Designing a minibinder against a Balneolaceae NADP oxidoreductase

How can a small helical protein grip a surface where aromatic rings and exposed backbone lie among acidic and basic side chains? Covering the rings excludes water, but every polar group buried along with them needs a new partner. This site on an NADP oxidoreductase from Balneolaceae poses that problem for a 73-residue minibinder. All structures and effects on binding here are computed estimates, and none has been measured.

Target sequence: MPITQQTIAIIGDHGKMGSAIAKGIVGGNYRLLLFGEKSEHLNSLAETLYAEHPKAEIKVIDCAYECSWEADIIILDIPKAYEKKIAEKIHDVATQKIIVRIAGQFHEDSPNADDRLQSRLPHSKNVTVFKHKTKPRVIISGDDQEALQSISELLKTADFNVSITLKPLKTGTY

Starting binder: NRRFTDPAGRREAIQIRAVASATTNPELRKLAVETADVYRNLMKLEEKGKRNPELEARYDELLRRYRAAVAAQ

Computed backbone of the complex, before any changes:
Amino acid sequence: MPITQQTIAIIGDHGKMGSAIAKGIVGGNYRLLLFGEKSEHLNSLAETLYAEHPKAEIKVIDCAYECSWEADIIILDIPKAYEKKIAEKIHDVATQKIIVRIAGQFHEDSPNADDRLQSRLPHSKNVTVFKHKTKPRVIISGDDQEALQSISELLKTADFNVSITLKPLKTGTY
Amino acid sequence: NRRFTDPAGRREAIQIRAVASATTNPELRKLAVETADVYRNLMKLEEKGKRNPELEARYDELLRRYRAAVAAQ
Repeated sequence: MPITQQTIAIIGDHGKMGSAIAKGIVGGNYRLLLFGEKSEHLNSLAETLYAEHPKAEIKVIDCAYECSWEADIIILDIPKAYEKKIAEKIHDVATQKIIVRIAGQFHEDSPNADDRLQSRLPHSKNVTVFKHKTKPRVIISGDDQEALQSISELLKTADFNVSITLKPLKTGTY
Repeated sequence: NRRFTDPAGRREAIQIRAVASATTNPELRKLAVETADVYRNLMKLEEKGKRNPELEARYDELLRRYRAAVAAQ
């Protein structure tokens, strides 16, 4: 019994990954919210997505806080240097939401992801998405099993091959 | 009528979510999250011109409980 469709915020306009996710899920039963530094780029992306899916629900929102408040799932596809600033901006509206961090490639011999996001957003359900060298393949990690399942389903809808890893990814956990 | 897309209601729902983030009381956190989430669902329905009277009644009850819990702090 659906109450409403899920709302997915994609924050960032640097990542080819964020655009690929948006393109892959826009034909599904999702509302999309797009936030980034250049509204012209995001408006062009929205126009492209509408051309492919005329009944899609897409908003370009010019405030990370408002975008994140409205969303059920918040995908961060931003430079690592911006993660602290974004976490501070959305902290008050991230409680018990799924936060997805788009990370670099997964390396087993360097399992230490420099991932401070959970400590900055202690009440959110964080999922890290690692790129694989062979697209469209991803590896995902997180502590909340329902969140992992939700993001796996979302990424499969976007036509990614998804693997879930249980390996510790924090500093000092070889 | 735009009860769930009007700016004042939206500001209140946003502030309720912020209380969930700040409180150390887990019962208040759970109540605040549920109240704010029901508002967002009603907002999404109203944007499509749809109503759900049962969910609206649920929101009214949650909001009353939330306000009482905050006042008791």

The binder's first helix lies against the target's Tyr65, Trp69 and the stretch from His91 to Lys97. Its second helix also meets Trp69, then runs past Glu70 and Asp72 toward the target's N-terminus. Each round tests one mutation on the working design, the best so far.

Round 1. Which direction does binding move with methionine in place of the binder's Arg17? Result: sharply upward, by prediction. Arginine packs against the target's Trp69, Val93 and Lys97 and hydrogen-bonds to the Thr95 backbone, but brings its positive charge close to that of Lys97. Methionine gives up the hydrogen bond and rests on Trp69, Val93 and Thr95. A neutral chain probably suits this largely nonpolar patch and relieves the repulsion. Met17 enters the working design.

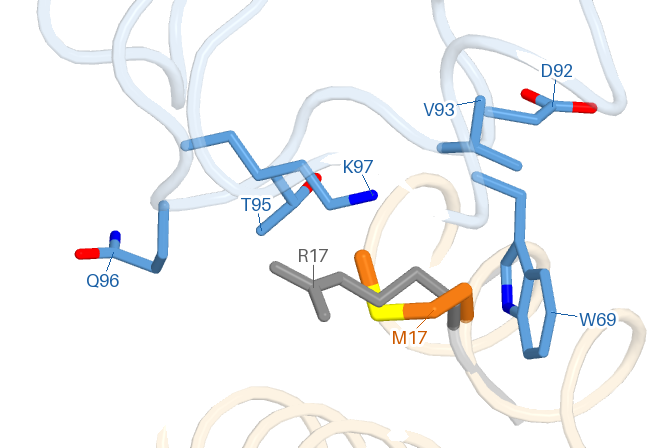
Methionine in place of Arg17 near Trp69, Val93, Thr95 and Lys97, with the old side chain gray, the new one orange and target residues blue. The close-ups each come from a single predicted structure, whose polar contacts are dashed; some don't hold up in repeat predictions, and the text doesn't count them.

Round 2. What is the expected effect of leucine in place of Met17? Result: it should diminish binding. Of methionine's three partners on the target, leucine keeps only Val93, and salt bridges from the binder's Arg10 and Glu47 also disappear. Being hydrophobic is evidently not enough; the shorter, branched chain may be unable to span the patch. Met17 stays.

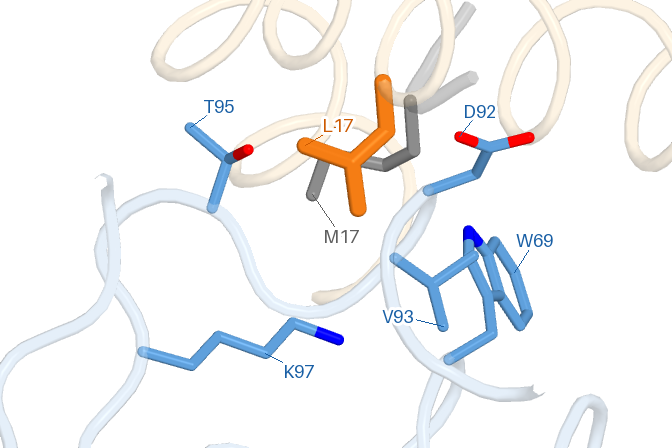
Leucine in place of Met17, with the target's Trp69, Val93 and Thr95.

Round 3. Does glutamine in place of Asn41 leave binding intact? Result: yes, essentially untouched in the prediction. On the second helix, asparagine packs against the target's Thr4 and hydrogen-bonds to it, while the longer glutamine only grazes Ile3 and Thr4. That bond seems to contribute little. Asn41 stays.

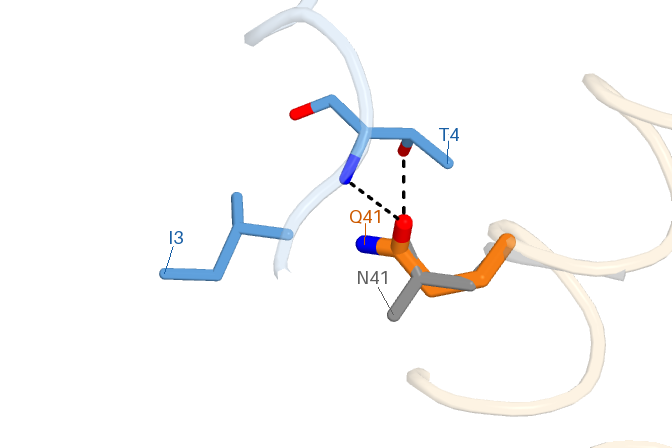
Glutamine in place of Asn41, beside the target's Ile3 and Thr4.

Round 4. Is methionine in place of Ile14 worth having? Result: probably, as a gain in binding is predicted. Isoleucine touches the target's Tyr65 and Trp69, whereas methionine lies against Glu66 and Trp69. The binder's Ala13 now reaches Trp69 too, although Arg10 loses its salt bridge to Glu66. The flexible chain may let the first helix settle better around the tryptophan. Met14 is carried forward.

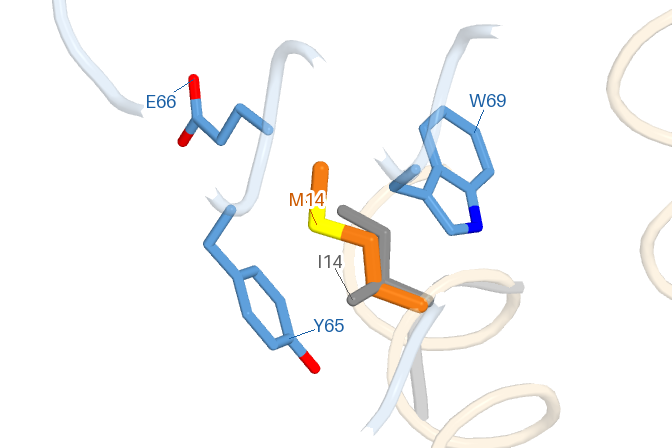
Methionine in place of Ile14, with the target's Tyr65, Glu66 and Trp69.

Round 5. With methionine in place of Arg40, would the binder hold on more firmly? Result: no, far less firmly in the model. Both residues pack against the target's Trp69 and Glu70, but only arginine forms a salt bridge with Asp72 and hydrogen bonds to the backbone of Glu70 and Ala71. The binder's Arg29 also lets go of His123. The polar network apparently outweighs the cost of placing arginine near the target's Lys97. Arg40 stays.

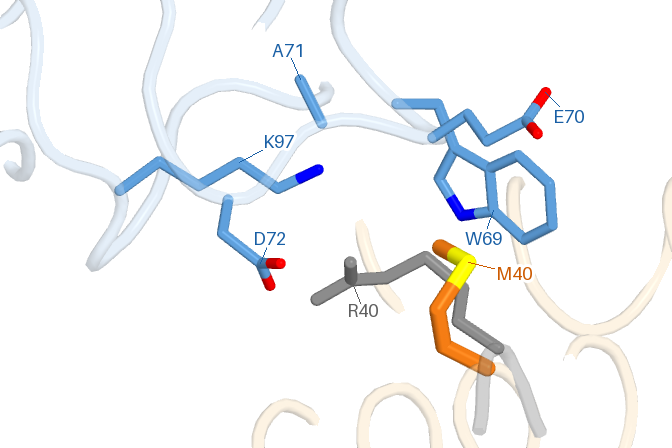
Methionine in place of Arg40, with the target's Trp69, Glu70, Ala71, Asp72 and Lys97.

Round 6. Could phenylalanine in place of Tyr39 weaken the interaction? Result: unlikely; predicted binding stays similar. Either ring packs against the target's Trp69, which suggests that the hydroxyl adds little. Tyr39 remains.

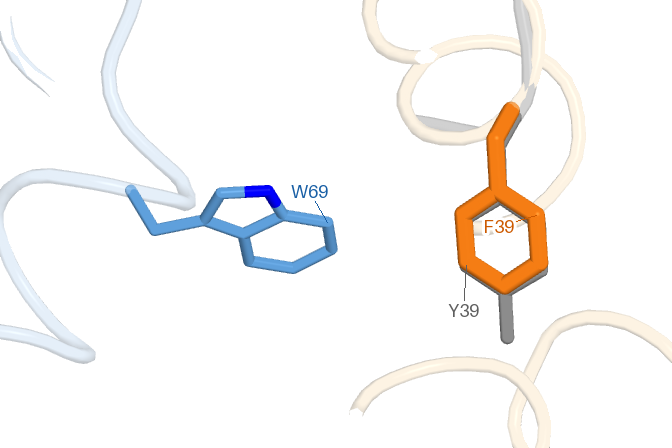
Phenylalanine in place of Tyr39, beside the target's Trp69.

Round 7. Which way does binding go with arginine in place of Met14? Result: steeply downward, by prediction. Arginine still touches the target's Trp69 and turns the packing against Glu66 into a salt bridge, while the binder's Ala13 loses contact with Trp69. These changes hardly explain so large a fall. Perhaps the bridge cannot repay stripping water from a charge at a position where nonpolar isoleucine and methionine both fit. Met14 stays.

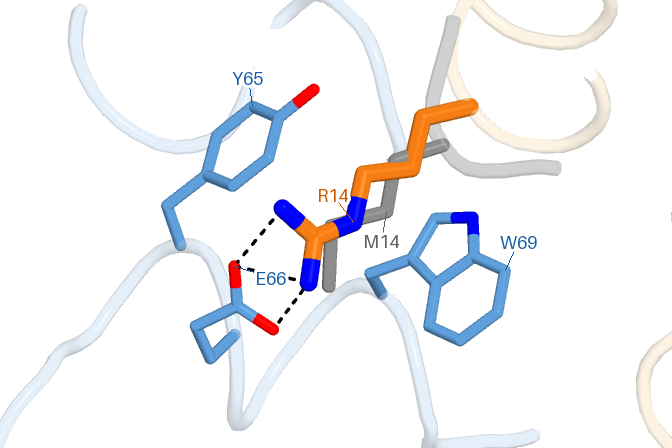
Arginine in place of Met14, with the target's Tyr65, Glu66 and Trp69.

Round 8. In short, what should alanine in place of Ser21 do? Result: it is expected to enhance binding. Serine hydrogen-bonds to the target's Thr95 and to the backbone of His91 and Asp92. Alanine keeps just the packing against Asp92, while the binder's Ala20 and Val33 gain contact with Thr95. Serine's bonds may merely replace those it would make with water, and alanine favors a helix and may allow a closer fit. Ala21 joins the working design.

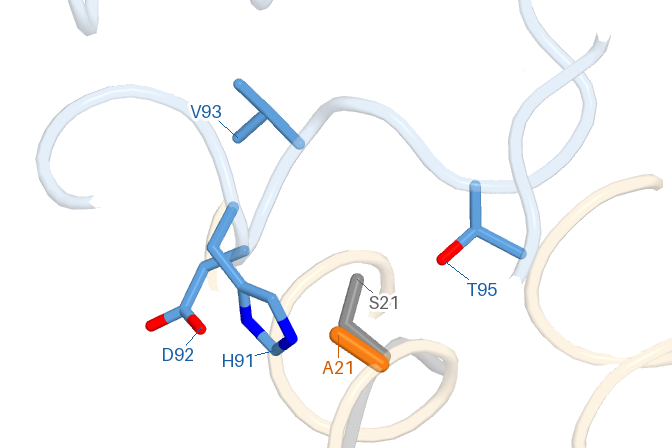
Alanine in place of Ser21, with the target's His91, Asp92, Val93 and Thr95.

Round 9. Now that Met14 and Ala21 are present, does binding survive glutamine in place of Asn41? Result: yes, with almost no computed change. Again the hydrogen bond to the target's Thr4 gives way to glancing contact with Ile3 and Thr4, so it looks dispensable in both backgrounds. Asn41 is retained.

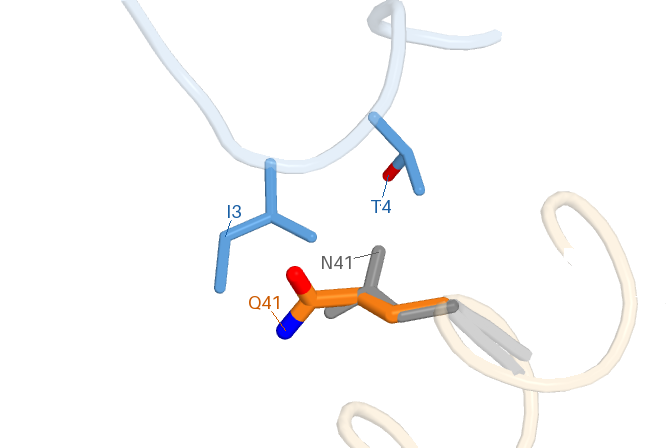
Glutamine in place of Asn41, next to the target's Ile3 and Thr4.

Round 10. Is phenylalanine in place of Tyr39 worthwhile in the current working design? Result: not for binding, where no change is expected. The ring still rests on the target's Trp69, and a new contact between the binder's Met14 and the target's Tyr65 brings no evident benefit. Tyr39 stays.

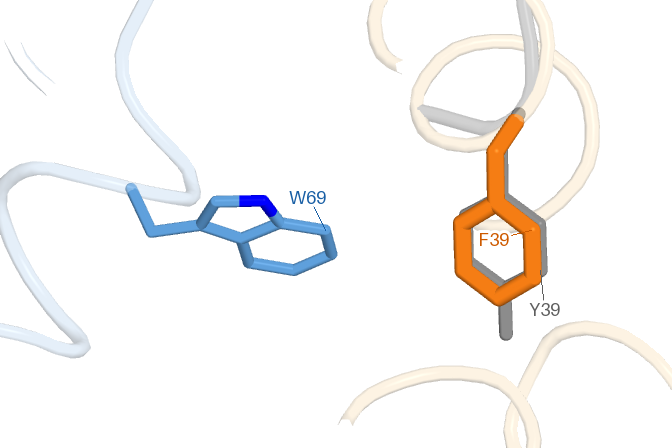
Phenylalanine in place of Tyr39, next to the target's Trp69.

Round 11. Would aspartate in place of Ala36 give a firmer hold? Result: yes, the modelled hold is firmer. Alanine has no lasting contact with the target, but aspartate hydrogen-bonds to Trp69, presumably through the indole NH. Nearby, the binder's Met14 gains Tyr65 and Met17 trades Trp69 for Thr95; farther off, Lys44 releases the target's Thr4. Giving the tryptophan's polar edge a partner plausibly accounts for the gain. Asp36 is carried forward.

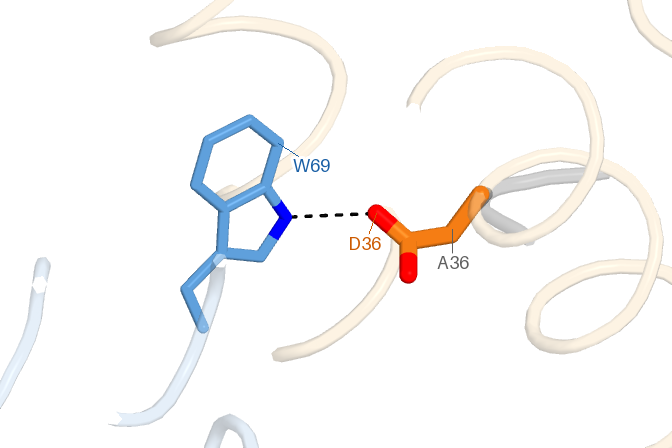
Aspartate in place of Ala36, beside the target's Trp69.

Round 12. Might serine in place of Arg29 loosen the complex? Result: probably not; binding is predicted to stay similar. Arginine packs against the target's Thr95 and His123 and hydrogen-bonds to the latter, whereas serine only brushes Thr95. The binder's Lys44 and Leu45 pick up the target's Thr4, so either the lost contacts matter little or these offset them. Arg29 stays.

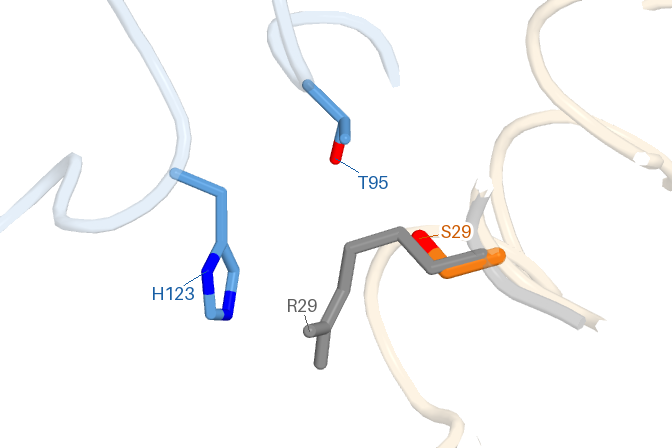
Serine in place of Arg29, with the target's Thr95 and His123.

Round 13. Where does binding move with glycine in place of Asp37? Result: nowhere; the prediction stays flat. Glycine removes a negative charge near the target's Asp72 and makes no steady contact itself, while the binder's Arg40 gains a hydrogen bond to the Trp69 backbone. The repulsion may be mild, or glycine's cost to the helix may cancel the relief. Asp37 stays.

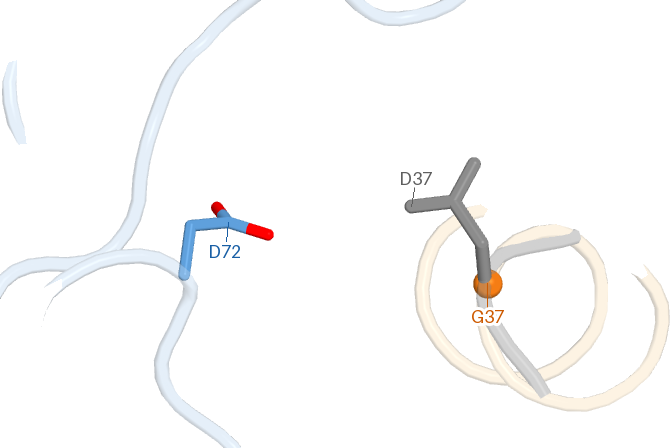
Glycine in place of Asp37, near the target's Asp72.

Round 14. What effect is expected from glutamine in place of Glu47? Result: essentially none on binding. Glutamate forms salt bridges with the target's Arg31 and Lys59 but also sits near its Glu70. Glutamine, barely reaching Arg31, sheds attraction and repulsion together, and the two may roughly balance. Glu47 stays.

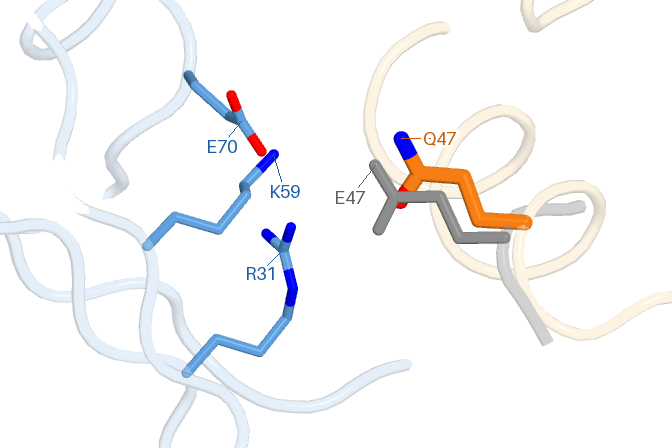
Glutamine in place of Glu47, with the target's Arg31, Lys59 and Glu70.

Round 15. Does lysine in place of Arg29 preserve binding? Result: yes, it is predicted to be about the same. Lysine keeps the packing against the target's Thr95 but loses His123. As with serine, the link to that histidine appears optional. Arg29 remains.

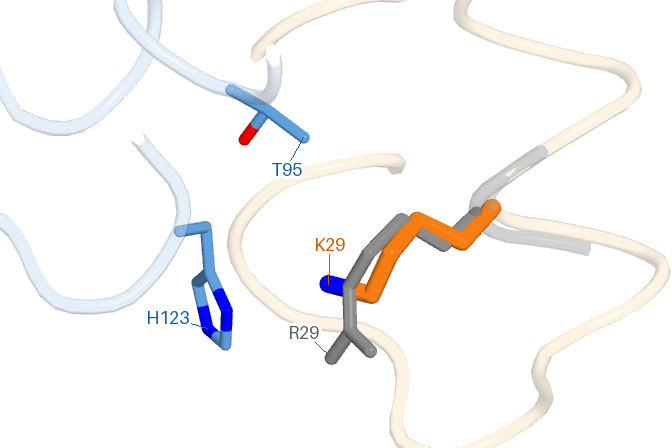
Lysine in place of Arg29, with the target's Thr95 and His123.

The best design overall is the one from round 11, carrying Met14, Met17, Ala21 and Asp36. It is predicted to bind far better than the starting binder, and its interface is modelled with confidence.

Final binder: NRRFTDPAGRREAMQIMAVAAATTNPELRKLAVETDDVYRNLMKLEEKGKRNPELEARYDELLRRYRAAVAAQ

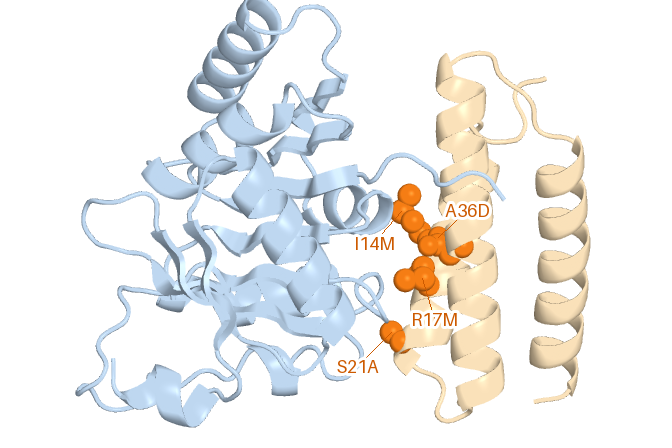
The whole final complex, with the target pale blue, the binder pale orange and side chains that differ from the start as orange spheres.

What does this target want? The predictions favor surrounding its Trp69 with packing from the binder's Arg10, Ala13, Met14, Tyr39, Arg40 and Met43, plus a hydrogen-bond acceptor, aspartate, at position 36. They favor flexible, neutral methionine at 14 and at 17, the latter lying over the target's Val93 and Thr95, and a small alanine at 21 against its Asp92. Position 40 calls for arginine, which pairs with the target's Asp72.

Position 39 accepts tyrosine or phenylalanine, and the mutations tried at 29, 37, 41 and 47 leave predicted binding about level. The choices to avoid, according to the model, are arginine at 14 or 17, leucine at 17, serine at 21 and a swap of Arg40 for a purely nonpolar chain such as methionine.